Tuning a nanobody against a barstar domain

A tryptophan sits on a helix in the site this nanobody is designed to cover, with a phenylalanine one turn away and acidic strands alongside. The target is a barstar (barnase inhibitor) domain-containing protein from Bacillota. All structures and outcomes here are computed predictions, plausible but untested by experiment.

Target sequence: MNVKFSFDRVAVDRRGFTLEDVYRTIKNLFAAHGFPCISDDGVLAFEDKGHGDDFAVMWDIILSLLRSDWFLDCAASCVWEDENGVEDVLSQARETRRSVRQ

Starting nanobody: QVQLVESGGGLVQAGGSLRLSCAASGFTFSRFPNAWFRRAPGKEREFVAAILVSTDSTFYTDSVKGRFTISRDHAKNTVSLQMNSLRPEDTAVYYCATRSLLDGYTYWGQGTRVTVSA

Predicted complex (target, then binder):
Amino acid sequence: MNVKFSFDRVAVDRRGFTLEDVYRTIKNLFAAHGFPCISDDGVLAFEDKGHGDDFAVMWDIILSLLRSDWFLDCAASCVWEDENGVEDVLSQARETRRSVRQ
Amino acid sequence: QVQLVESGGGLVQAGGSLRLSCAASGFTFSRFPNAWFRRAPGKEREFVAAILVSTDSTFYTDSVKGRFTISRDHAKNTVSLQMNSLRPEDTAVYYCATRSLLDGYTYWGQGTRVTVSA
């Protein structure tokens, strides 16, 4: 299983950040739990370490980002992938929040 | 507000089986992922199993793989944990959890007690 992030440079710039600062922030969150970045070619990727508990830890990080206004403003995508398919986490979070607020 | 209620706990001999159930009520729906955690006496709460609604994928901690099965009933808005080949070390309070995409928080039930005698 893995999760991938991309960011909107215009939104990042508008908040006074750089892409490098945003990338470092995400990498540090995952690295603090032993998940090194495995790809950094315009899309940040992190994968599980082969332990069943990795699911819970990776999702704790994802949820913390979904609580962060800067992340919601700057993220272009947050995509989860496992053996059965792909989940567009960011789109689902935005849609869920919109439907409850209506 | 999401409200989660677990049921199905009890006393069982080693090698036996139990089925835990978690019903969501009080608000419209539980958010994914849906999970079970447990707390053994004197220990920290640990992850047991999870299910992602969108991919219908299941995840298990290593010590329960092949013995426990998480499943979801969309019509009843319930999540279940089938526990087979139970061992004394499975003795714990089991908690249902949902991880809300609405606000980014995890919501917990009150727990159901499972005791596995040798």
């Amino acid at each position: 299983m893995n999760v991938k992030f991309s960011f909107d440079r215009v939104a990042v710039d508008r908040r006074g950040f750089t892409l490098e600062d945003v990338y470092r922030t995400i990498k540090n969150l995952f690295a603090a739990h032993g998940f090194p970045c495995i790809s950094d070619d315009g899309v940040l990727a992190f994968e599980d370490k082969g332990h069943g508990d990795d699911f819970a830890v990776m999702w704790d990080i994802i949820l913390s980002l979904l609580r962060s206004d800067w992340f919601l403003d700057c993220a272009a995508s947050c995509v989860w992938e496992d053996e059965n398919g792909v989940e567009d986490v960011l789109s689902q979070a935005r849609e869920t929040r919109r439907s409850v607020r209506q | 507000q999401v409200q989660l209620v677990e049921s199905g706990g009890g006393l069982v001999q080693a090698g036996g089986s139990l089925r835990l159930s978690c019903a969501a009520s009080g608000f419209t729906f539980s958010r994914f992922p849906n999970a079970w955690f447990r707390r053994a006496p004197g220990k920290e709460r640990e992850f047991v199993a999870a299910i992602l609604v969108s991919t219908d994928s299941t995840f298990y901690t290593d010590s329960v793989k092949g013995r426990f099965t998480i499943s979801r009933d969309h019509a009843k808005n319930t999540v279940s944990l089938q526990m087979n080949s139970l061992r004394p070390e499975d003795t714990a309070v089991y908690y249902c959890a949902t991880r809300s995409l609405l606000d980014g928080y995890t919501y917990w039930g009150q727990g159901t007690r499972v005791t596995v005698s040798a």

Numbering runs sequentially along each chain, without an antibody scheme. At the start, the binder's CDR2 lies against target Phe55, Trp59 and the strands carrying Trp80, Asp82 and Glu87, while CDR3 reaches across the helices toward target Arg67 and Arg97. Each design is built from and compared with the parent, meaning the best design so far.

1. Q: With p.Asp56Arg, is the binder predicted to become less sticky toward the target? A: No, stickier. In CDR2, Asp56 only grazes target Asn84, and Arg56 has no lasting partner. Binder Arg99 also loses its contact with target Ala56, so the contacts do not explain the gain. Trading a negative charge for a positive one may suit the nearby acidic strands. The mutation is carried forward.

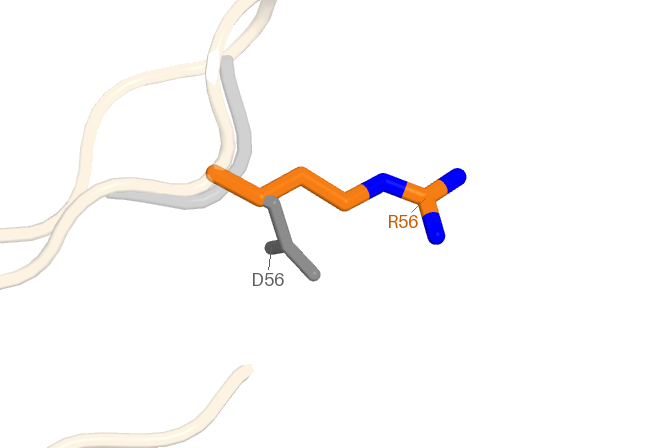
The p.Asp56Arg site, with the old side chain gray and the new one orange; target residues, blue in close-ups, are too distant to appear here. Throughout, dashed lines are the polar contacts of just the one model drawn; a bond that most other predictions lack is treated as absent in the text.

2. Q: For predicted binding, is p.Phe59Leu an upgrade or a downgrade? A: A large downgrade. Phe59 in CDR2 rests against target Met1, Phe55 and Asp82, and with leucine the binder cannot be placed reliably. Leucine is still hydrophobic, which suggests that this spot needs the broad, flat surface of a ring.

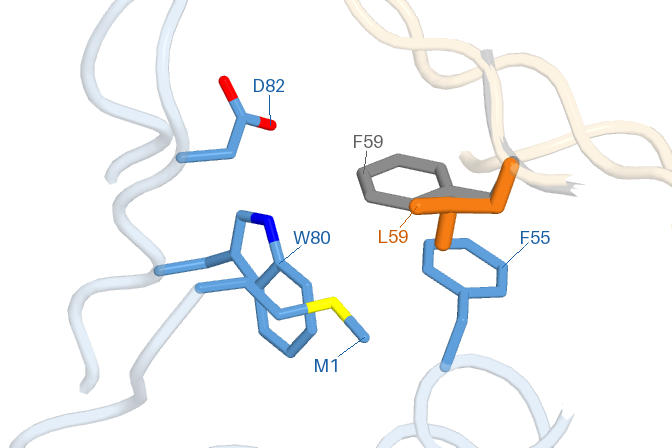
The p.Phe59Leu variant laid onto the parent's pose, beside target Met1, Phe55, Trp80 and Asp82.

3. Q: Relative to the parent, is p.Ala50Val modelled as a tighter or a looser binder? A: Far looser. Ala50 in CDR2 meets target Phe55, and the valine variant finds no convincing fit. There is probably no room for two more methyl groups against that ring.

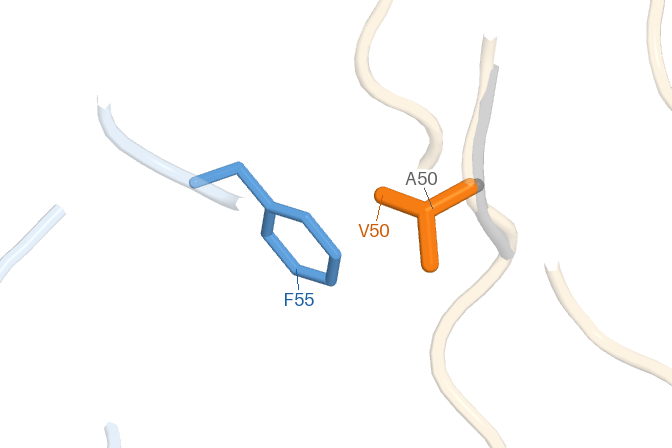
The p.Ala50Val variant superimposed on the parent's pose, with target Phe55.

4. Q: Which way does predicted binding move with p.Ser57Gln+p.Arg99His? A: Sharply downward. In the parent, CDR2's Ser57 hydrogen-bonds to target Asp82 and Asn84, while CDR3's Arg99 lies along target Trp59 and Leu63 and forms a salt bridge with Asp60. The variant's position on the target is uncertain. Glutamine may be too long for serine's bonds, and histidine lacks arginine's reach and dependable charge, but either mutation could be responsible.

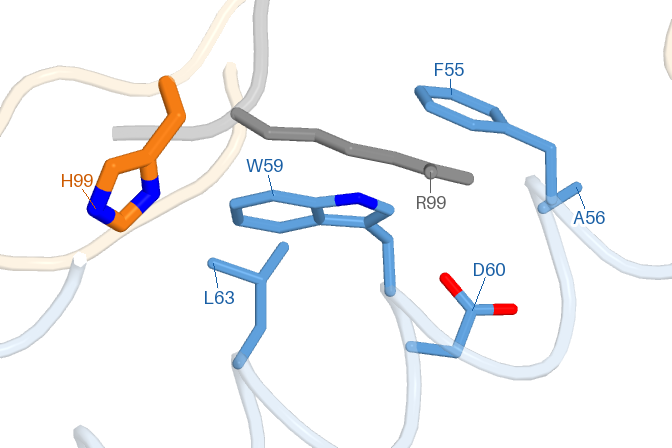
The p.Arg99His mutation laid onto the parent's pose, near target Trp59, Asp60 and Leu63.

5. Q: Is p.Thr55Tyr+p.Tyr105Glu expected to improve on the parent's binding? A: No, it is a long step backward. Thr55 in CDR2 hydrogen-bonds to target Asp82 and nestles against Asn84, Gly85 and Val86, while Tyr105 in CDR3 leans on target Arg67. No dependable complex emerges for the variant. A bulky ring might crowd the target's turn, or glutamate might be a poor substitute for tyrosine's flat face; the pair leaves this open.

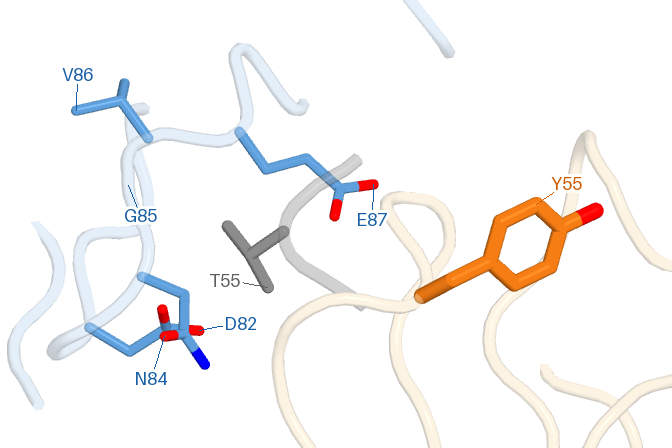
The p.Thr55Tyr mutation overlaid on the parent's pose, by target Asp82, Asn84, Gly85, Val86 and Glu87.

6. Q: If p.Arg99Leu goes into the binder, is the modelled complex more or less stable? A: Much more stable. This CDR3 position gives up its salt bridge to target Asp60 and its contact with Leu63. Leucine instead sits against both Phe55 and Trp59 of the target, with a backbone hydrogen bond to Trp59. Elsewhere, binder Arg31, Val53 and Phe59 gain contacts with target Glu95, Glu87 and Trp80 respectively, while binder Leu101 lets go of target Gln92, Ala93 and Arg97. The aromatic patch seems to favor a nonpolar partner enough to outweigh the lost charge pair. This design becomes the parent.

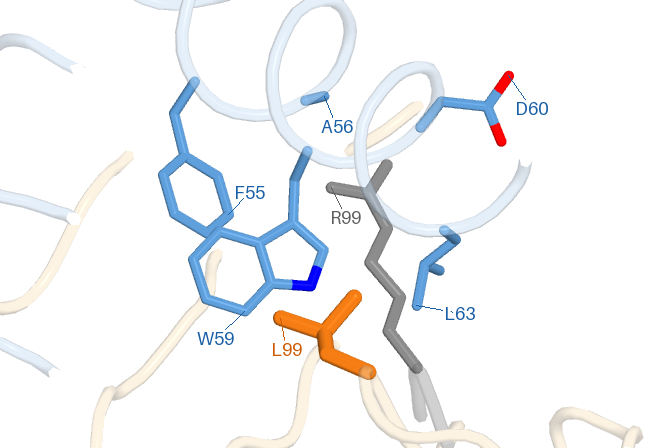
The p.Arg99Leu mutation among target Phe55, Ala56, Trp59, Asp60 and Leu63.

7. Q: Does p.Thr55Arg make the binder less sticky in the prediction? A: Yes, less sticky. Binder Thr55 fits along target Asn84 to Val86, with a hydrogen bond to Asp82 and a backbone one to Glu87. Arginine holds none of these, and binder Ser57 loses its bond to target Asn84. Even beside acidic residues, a compact fit appears to matter more here than positive charge.

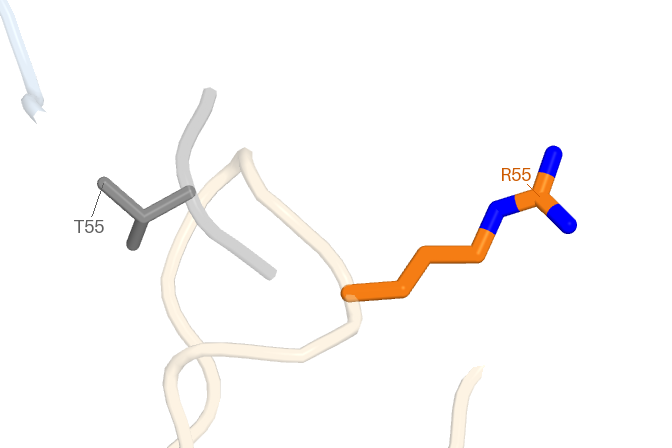
The p.Thr55Arg site with the parent laid onto the new pose, and no target residue near enough to draw.

8. Q: Is p.Phe59Val an upgrade or a downgrade for computed binding? A: A severe downgrade. The binder's Phe59 ring now spans target Met1, Phe55, Trp80 and Asp82, and valine leaves the binding arrangement unresolved. As with leucine, a smaller aliphatic side chain probably cannot cover that surface.

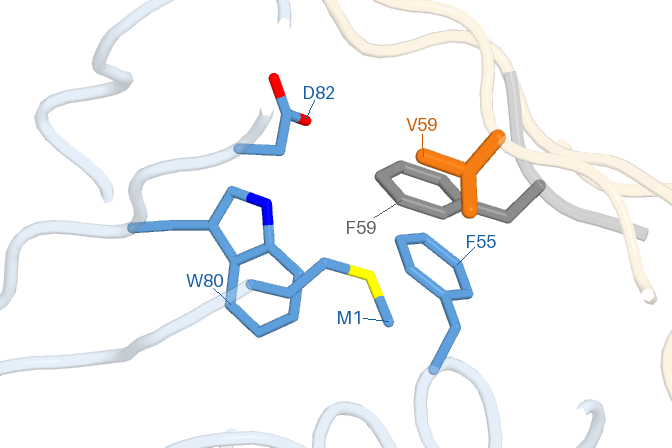
The p.Phe59Val mutation with target Met1, Phe55, Trp80 and Asp82.

9. Q: Is p.Phe32Tyr+p.Leu99Val predicted to bind more tightly or more loosely than the parent? A: Much more loosely. Position 32 in CDR1 only skims the target with either ring. In CDR3, Val99 touches target Leu63 but loses leucine's hold on Phe55 and Trp59. Binder Arg31 also loses its salt bridge to target Glu95, although binder Leu101 regains target Gln92 and Ala93. The shorter valine is the likelier cause, but it is not tested alone.

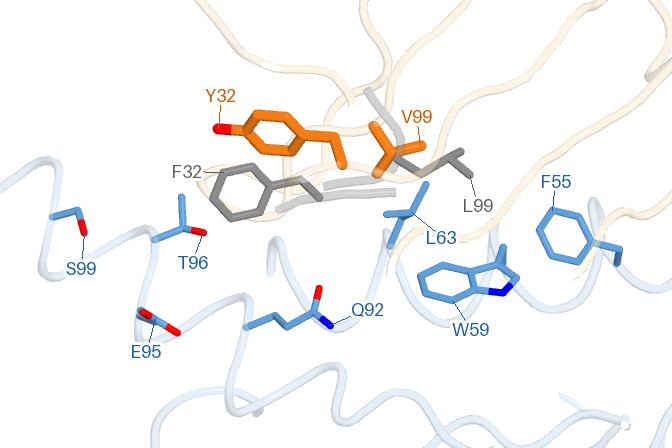
The p.Phe32Tyr+p.Leu99Val pair, with target residues including Phe55, Trp59, Leu63, Gln92 and Thr96.

10. Q: In which direction does modelled binding go with p.Gly104Asp? A: Steeply downward. Gly104 in CDR3 just brushes target Arg67, and aspartate forms no steady contact, despite the opposite charges. Binder Leu99 shifts toward target Leu63, losing Phe55 and its backbone bond to Trp59. Glycine permits backbone shapes that other residues resist, so it may help the loop hold its position.

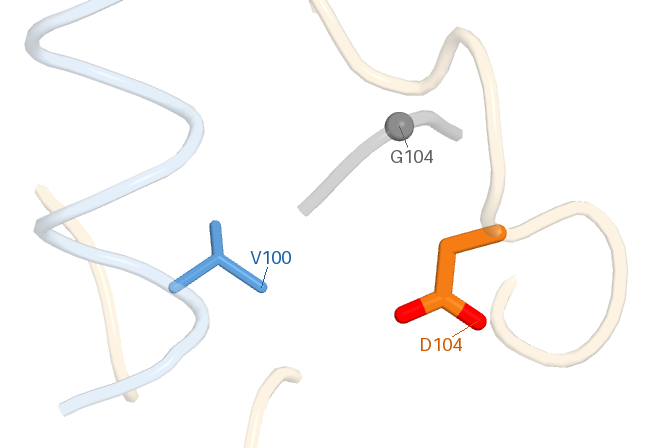
The p.Gly104Asp site with the parent laid onto the new pose, showing target Val100.

11. Q: Does p.Thr106Gln improve on the parent's predicted binding? A: No, it is on par. Both side chains at this CDR3 position make only glancing contact with target Leu63 and Arg67. One neutral polar residue replaces another at the rim, presumably with little at stake, and the parent stays.

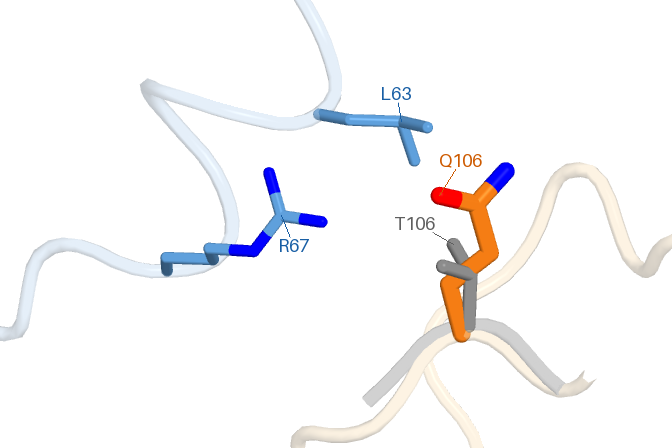
The p.Thr106Gln mutation near target Leu63 and Arg67.

12. Q: With p.Ser54Arg+p.Leu101Met, is the complex expected to be more or less stable? A: Less stable. In CDR2, Arg54 keeps serine's packing and backbone bond with target Glu87, but neighboring Thr55 loses its hold on target Asp82. In CDR3, Met101 retains target Leu66 and Arg67 and drops Leu63. Either loss could contribute, and the two mutations cannot be separated here.

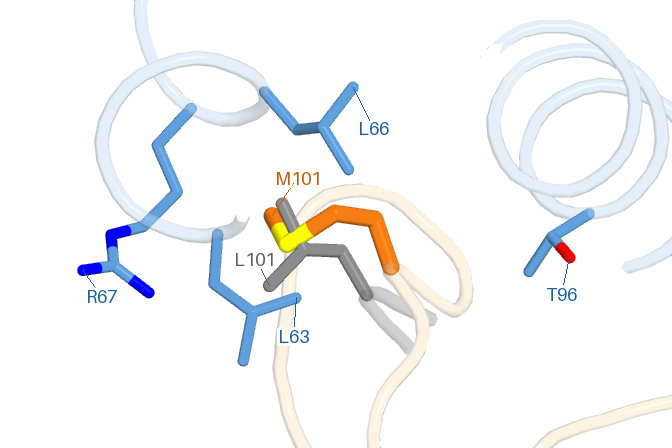
The p.Leu101Met mutation with target Leu63, Leu66, Arg67 and Thr96.

13. Q: Does the modelled binder become less sticky with p.Phe32Leu+p.Leu52Val? A: Yes, far less. Position 32 in CDR1 remains marginal. Leu52 in CDR2 reaches target Phe55, Trp59, Trp80 and Glu87, whereas valine reaches only Phe55. A few contacts form elsewhere, but binder Val53 and Ser54 lose their backbone bonds to target Glu87. Shortening such a central side chain probably does the damage, though the CDR1 mutation may share in it.

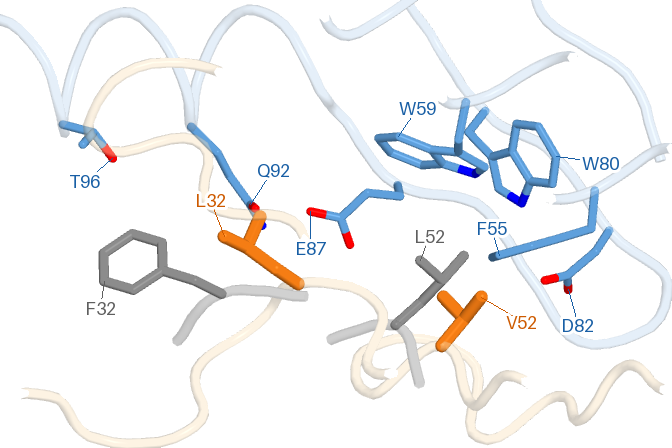
The p.Phe32Leu+p.Leu52Val pair, with target residues including Phe55, Trp59, Trp80, Glu87 and Gln92.

14. Q: For predicted affinity, is p.Ser54Trp an upgrade or a downgrade? A: Neither; it is a sideways move. Tryptophan preserves this CDR2 position's packing and backbone bond with target Glu87 and adds contact with Asp88. A backbone bond need not depend on the side chain, which may explain why so much bulk is tolerated. The parent keeps serine.

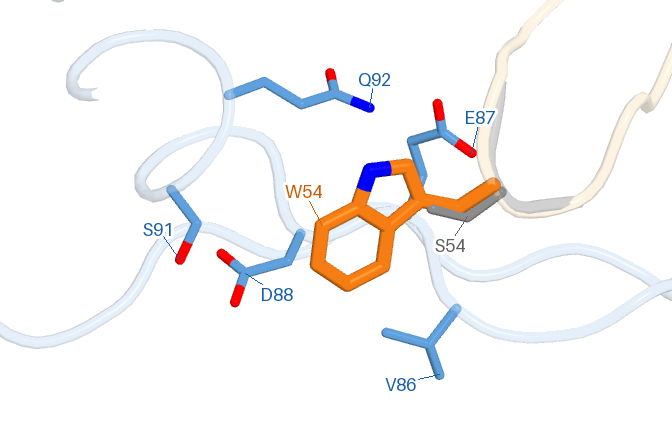
The p.Ser54Trp mutation beside target Val86, Glu87, Asp88, Ser91 and Gln92.

15. Q: Compared with the parent, is p.Ser57Arg computed to be tighter or looser? A: Looser by a wide margin. Binder Ser57 hydrogen-bonds to target Asp82 and Asn84, and with arginine there is no trustworthy placement of the binder. A small hydroxyl seems to fit this turn where a long side chain cannot, consistent with the earlier design containing Gln57.

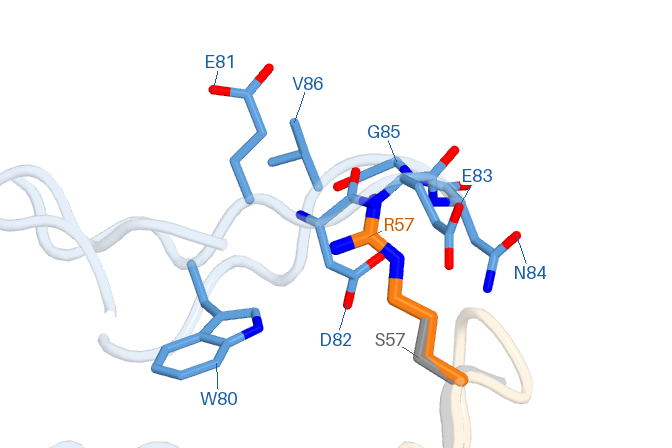
The p.Ser57Arg variant laid onto the parent's pose, along target Trp80 through Val86.

16. Q: Where does predicted binding go with p.Val53His+p.Leu99Ile? A: Downward. In CDR2, Val53's backbone bond to target Glu87 gives way to histidine's faint contacts with Glu87 and Gln92. In CDR3, Ile99 rests on target Leu63 in place of Phe55 and Trp59, as valine does. This hints that branching next to the backbone suits position 99 poorly, although both observations come from double mutants.

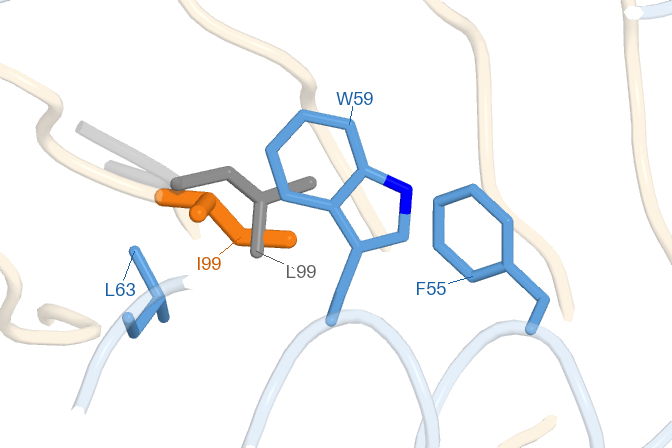
The p.Leu99Ile mutation with target Phe55, Trp59 and Leu63.

17. Q: Is p.Arg31Lys+p.Phe32Asn an improvement over the parent in modelled binding? A: Yes, an improvement. In CDR1, Lys31 gives up arginine's salt bridge to target Glu95 and merely grazes Thr96. Binder Asn32 loses phenylalanine's light contacts with target Gln92 and Thr96. Elsewhere, framework Phe37 and Phe47 pick up target Ala56 and Gly52 respectively, binder Val53 trades target Glu87 for Gln92, and binder Thr55 loses its bond to target Asp82. The binder may settle into a better overall fit, but the contacts offer no clear explanation, and neither mutation can take sole credit. Both are carried forward.

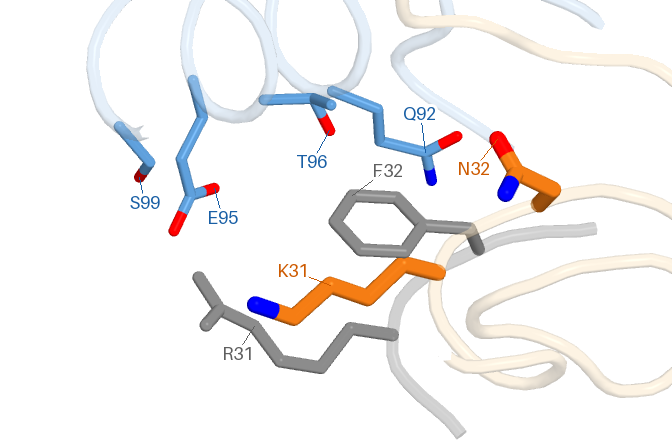
The p.Arg31Lys+p.Phe32Asn pair near target Gln92, Glu95, Thr96 and Ser99.

18. Q: Would p.Phe59Tyr make the predicted complex more or less stable? A: About equally stable. Binder Tyr59 keeps the ring's contacts with target Met1, Phe55, Trp80 and Asp82, and adds hydrogen bonds to Trp80 and Asp82. Those bonds may only repay the cost of taking the hydroxyl out of water. Either ring appears to serve, and the parent retains phenylalanine.

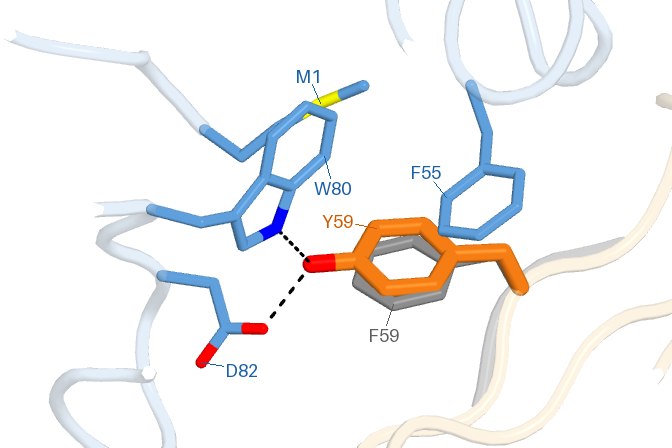
The p.Phe59Tyr mutation against target Met1, Phe55, Trp80 and Asp82.

19. Q: With p.Leu99Asp, is the binder expected to become less sticky? A: Yes, drastically. In the current parent, Leu99 lies against target Trp59 and Leu63, while the aspartate variant has no well-defined place on the target. A short, charged side chain probably pays heavily for entering this hydrophobic patch, and target Asp60 may repel it too.

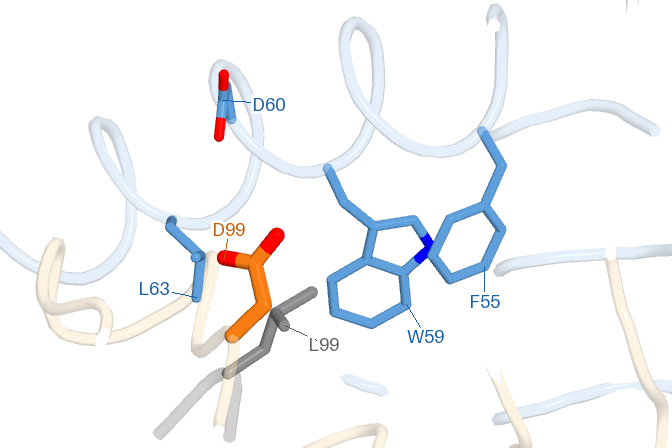
The p.Leu99Asp variant overlaid on the parent's pose, with target Phe55, Trp59, Asp60 and Leu63.

The best of the series is design 17, carrying p.Arg31Lys+p.Phe32Asn+p.Asp56Arg+p.Arg99Leu. It is predicted to bind far better than the starting nanobody, and its interface is modelled with confidence.

Final sequence: QVQLVESGGGLVQAGGSLRLSCAASGFTFSKNPNAWFRRAPGKEREFVAAILVSTRSTFYTDSVKGRFTISRDHAKNTVSLQMNSLRPEDTAVYYCATLSLLDGYTYWGQGTRVTVSA

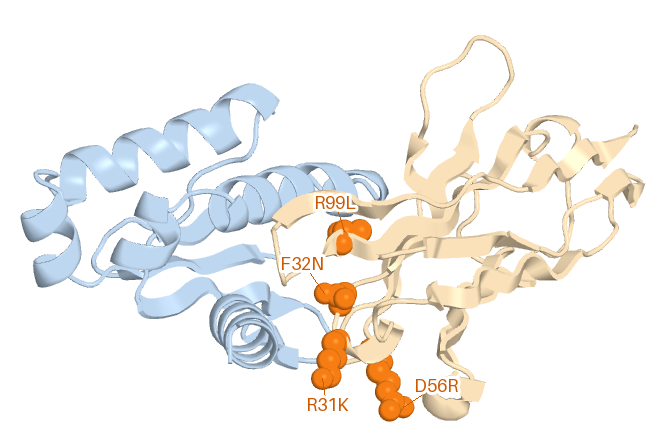
The whole final complex, with the target pale blue, the binder pale orange and the side chains that differ from the start as orange spheres.

So what does this target want? The predictions favor closely fitted hydrophobic cover for its Phe55, Trp59 and Trp80. On the binder, that means leucine at 99, phenylalanine or tyrosine at 59, a small alanine at 50 and, judging from a double mutant, leucine at 52. Along the target's stretch from Asp82 to Glu87, they favor the binder's compact, hydrogen-bonding Thr55 and Ser57. They also prefer glycine to aspartate at binder position 104, arginine to aspartate at 56, and Lys31 with Asn32 as a pair. Framework Phe47 and CDR3's Leu102 extend the interface over the target's helices, though neither is varied here.

The predictions leave room for tryptophan at binder position 54 and glutamine at 106, without rewarding either. They argue against losing the ring at 59, enlarging 50, placing charge at 99, or putting long side chains at 55 and 57, even when their charge complements the target's.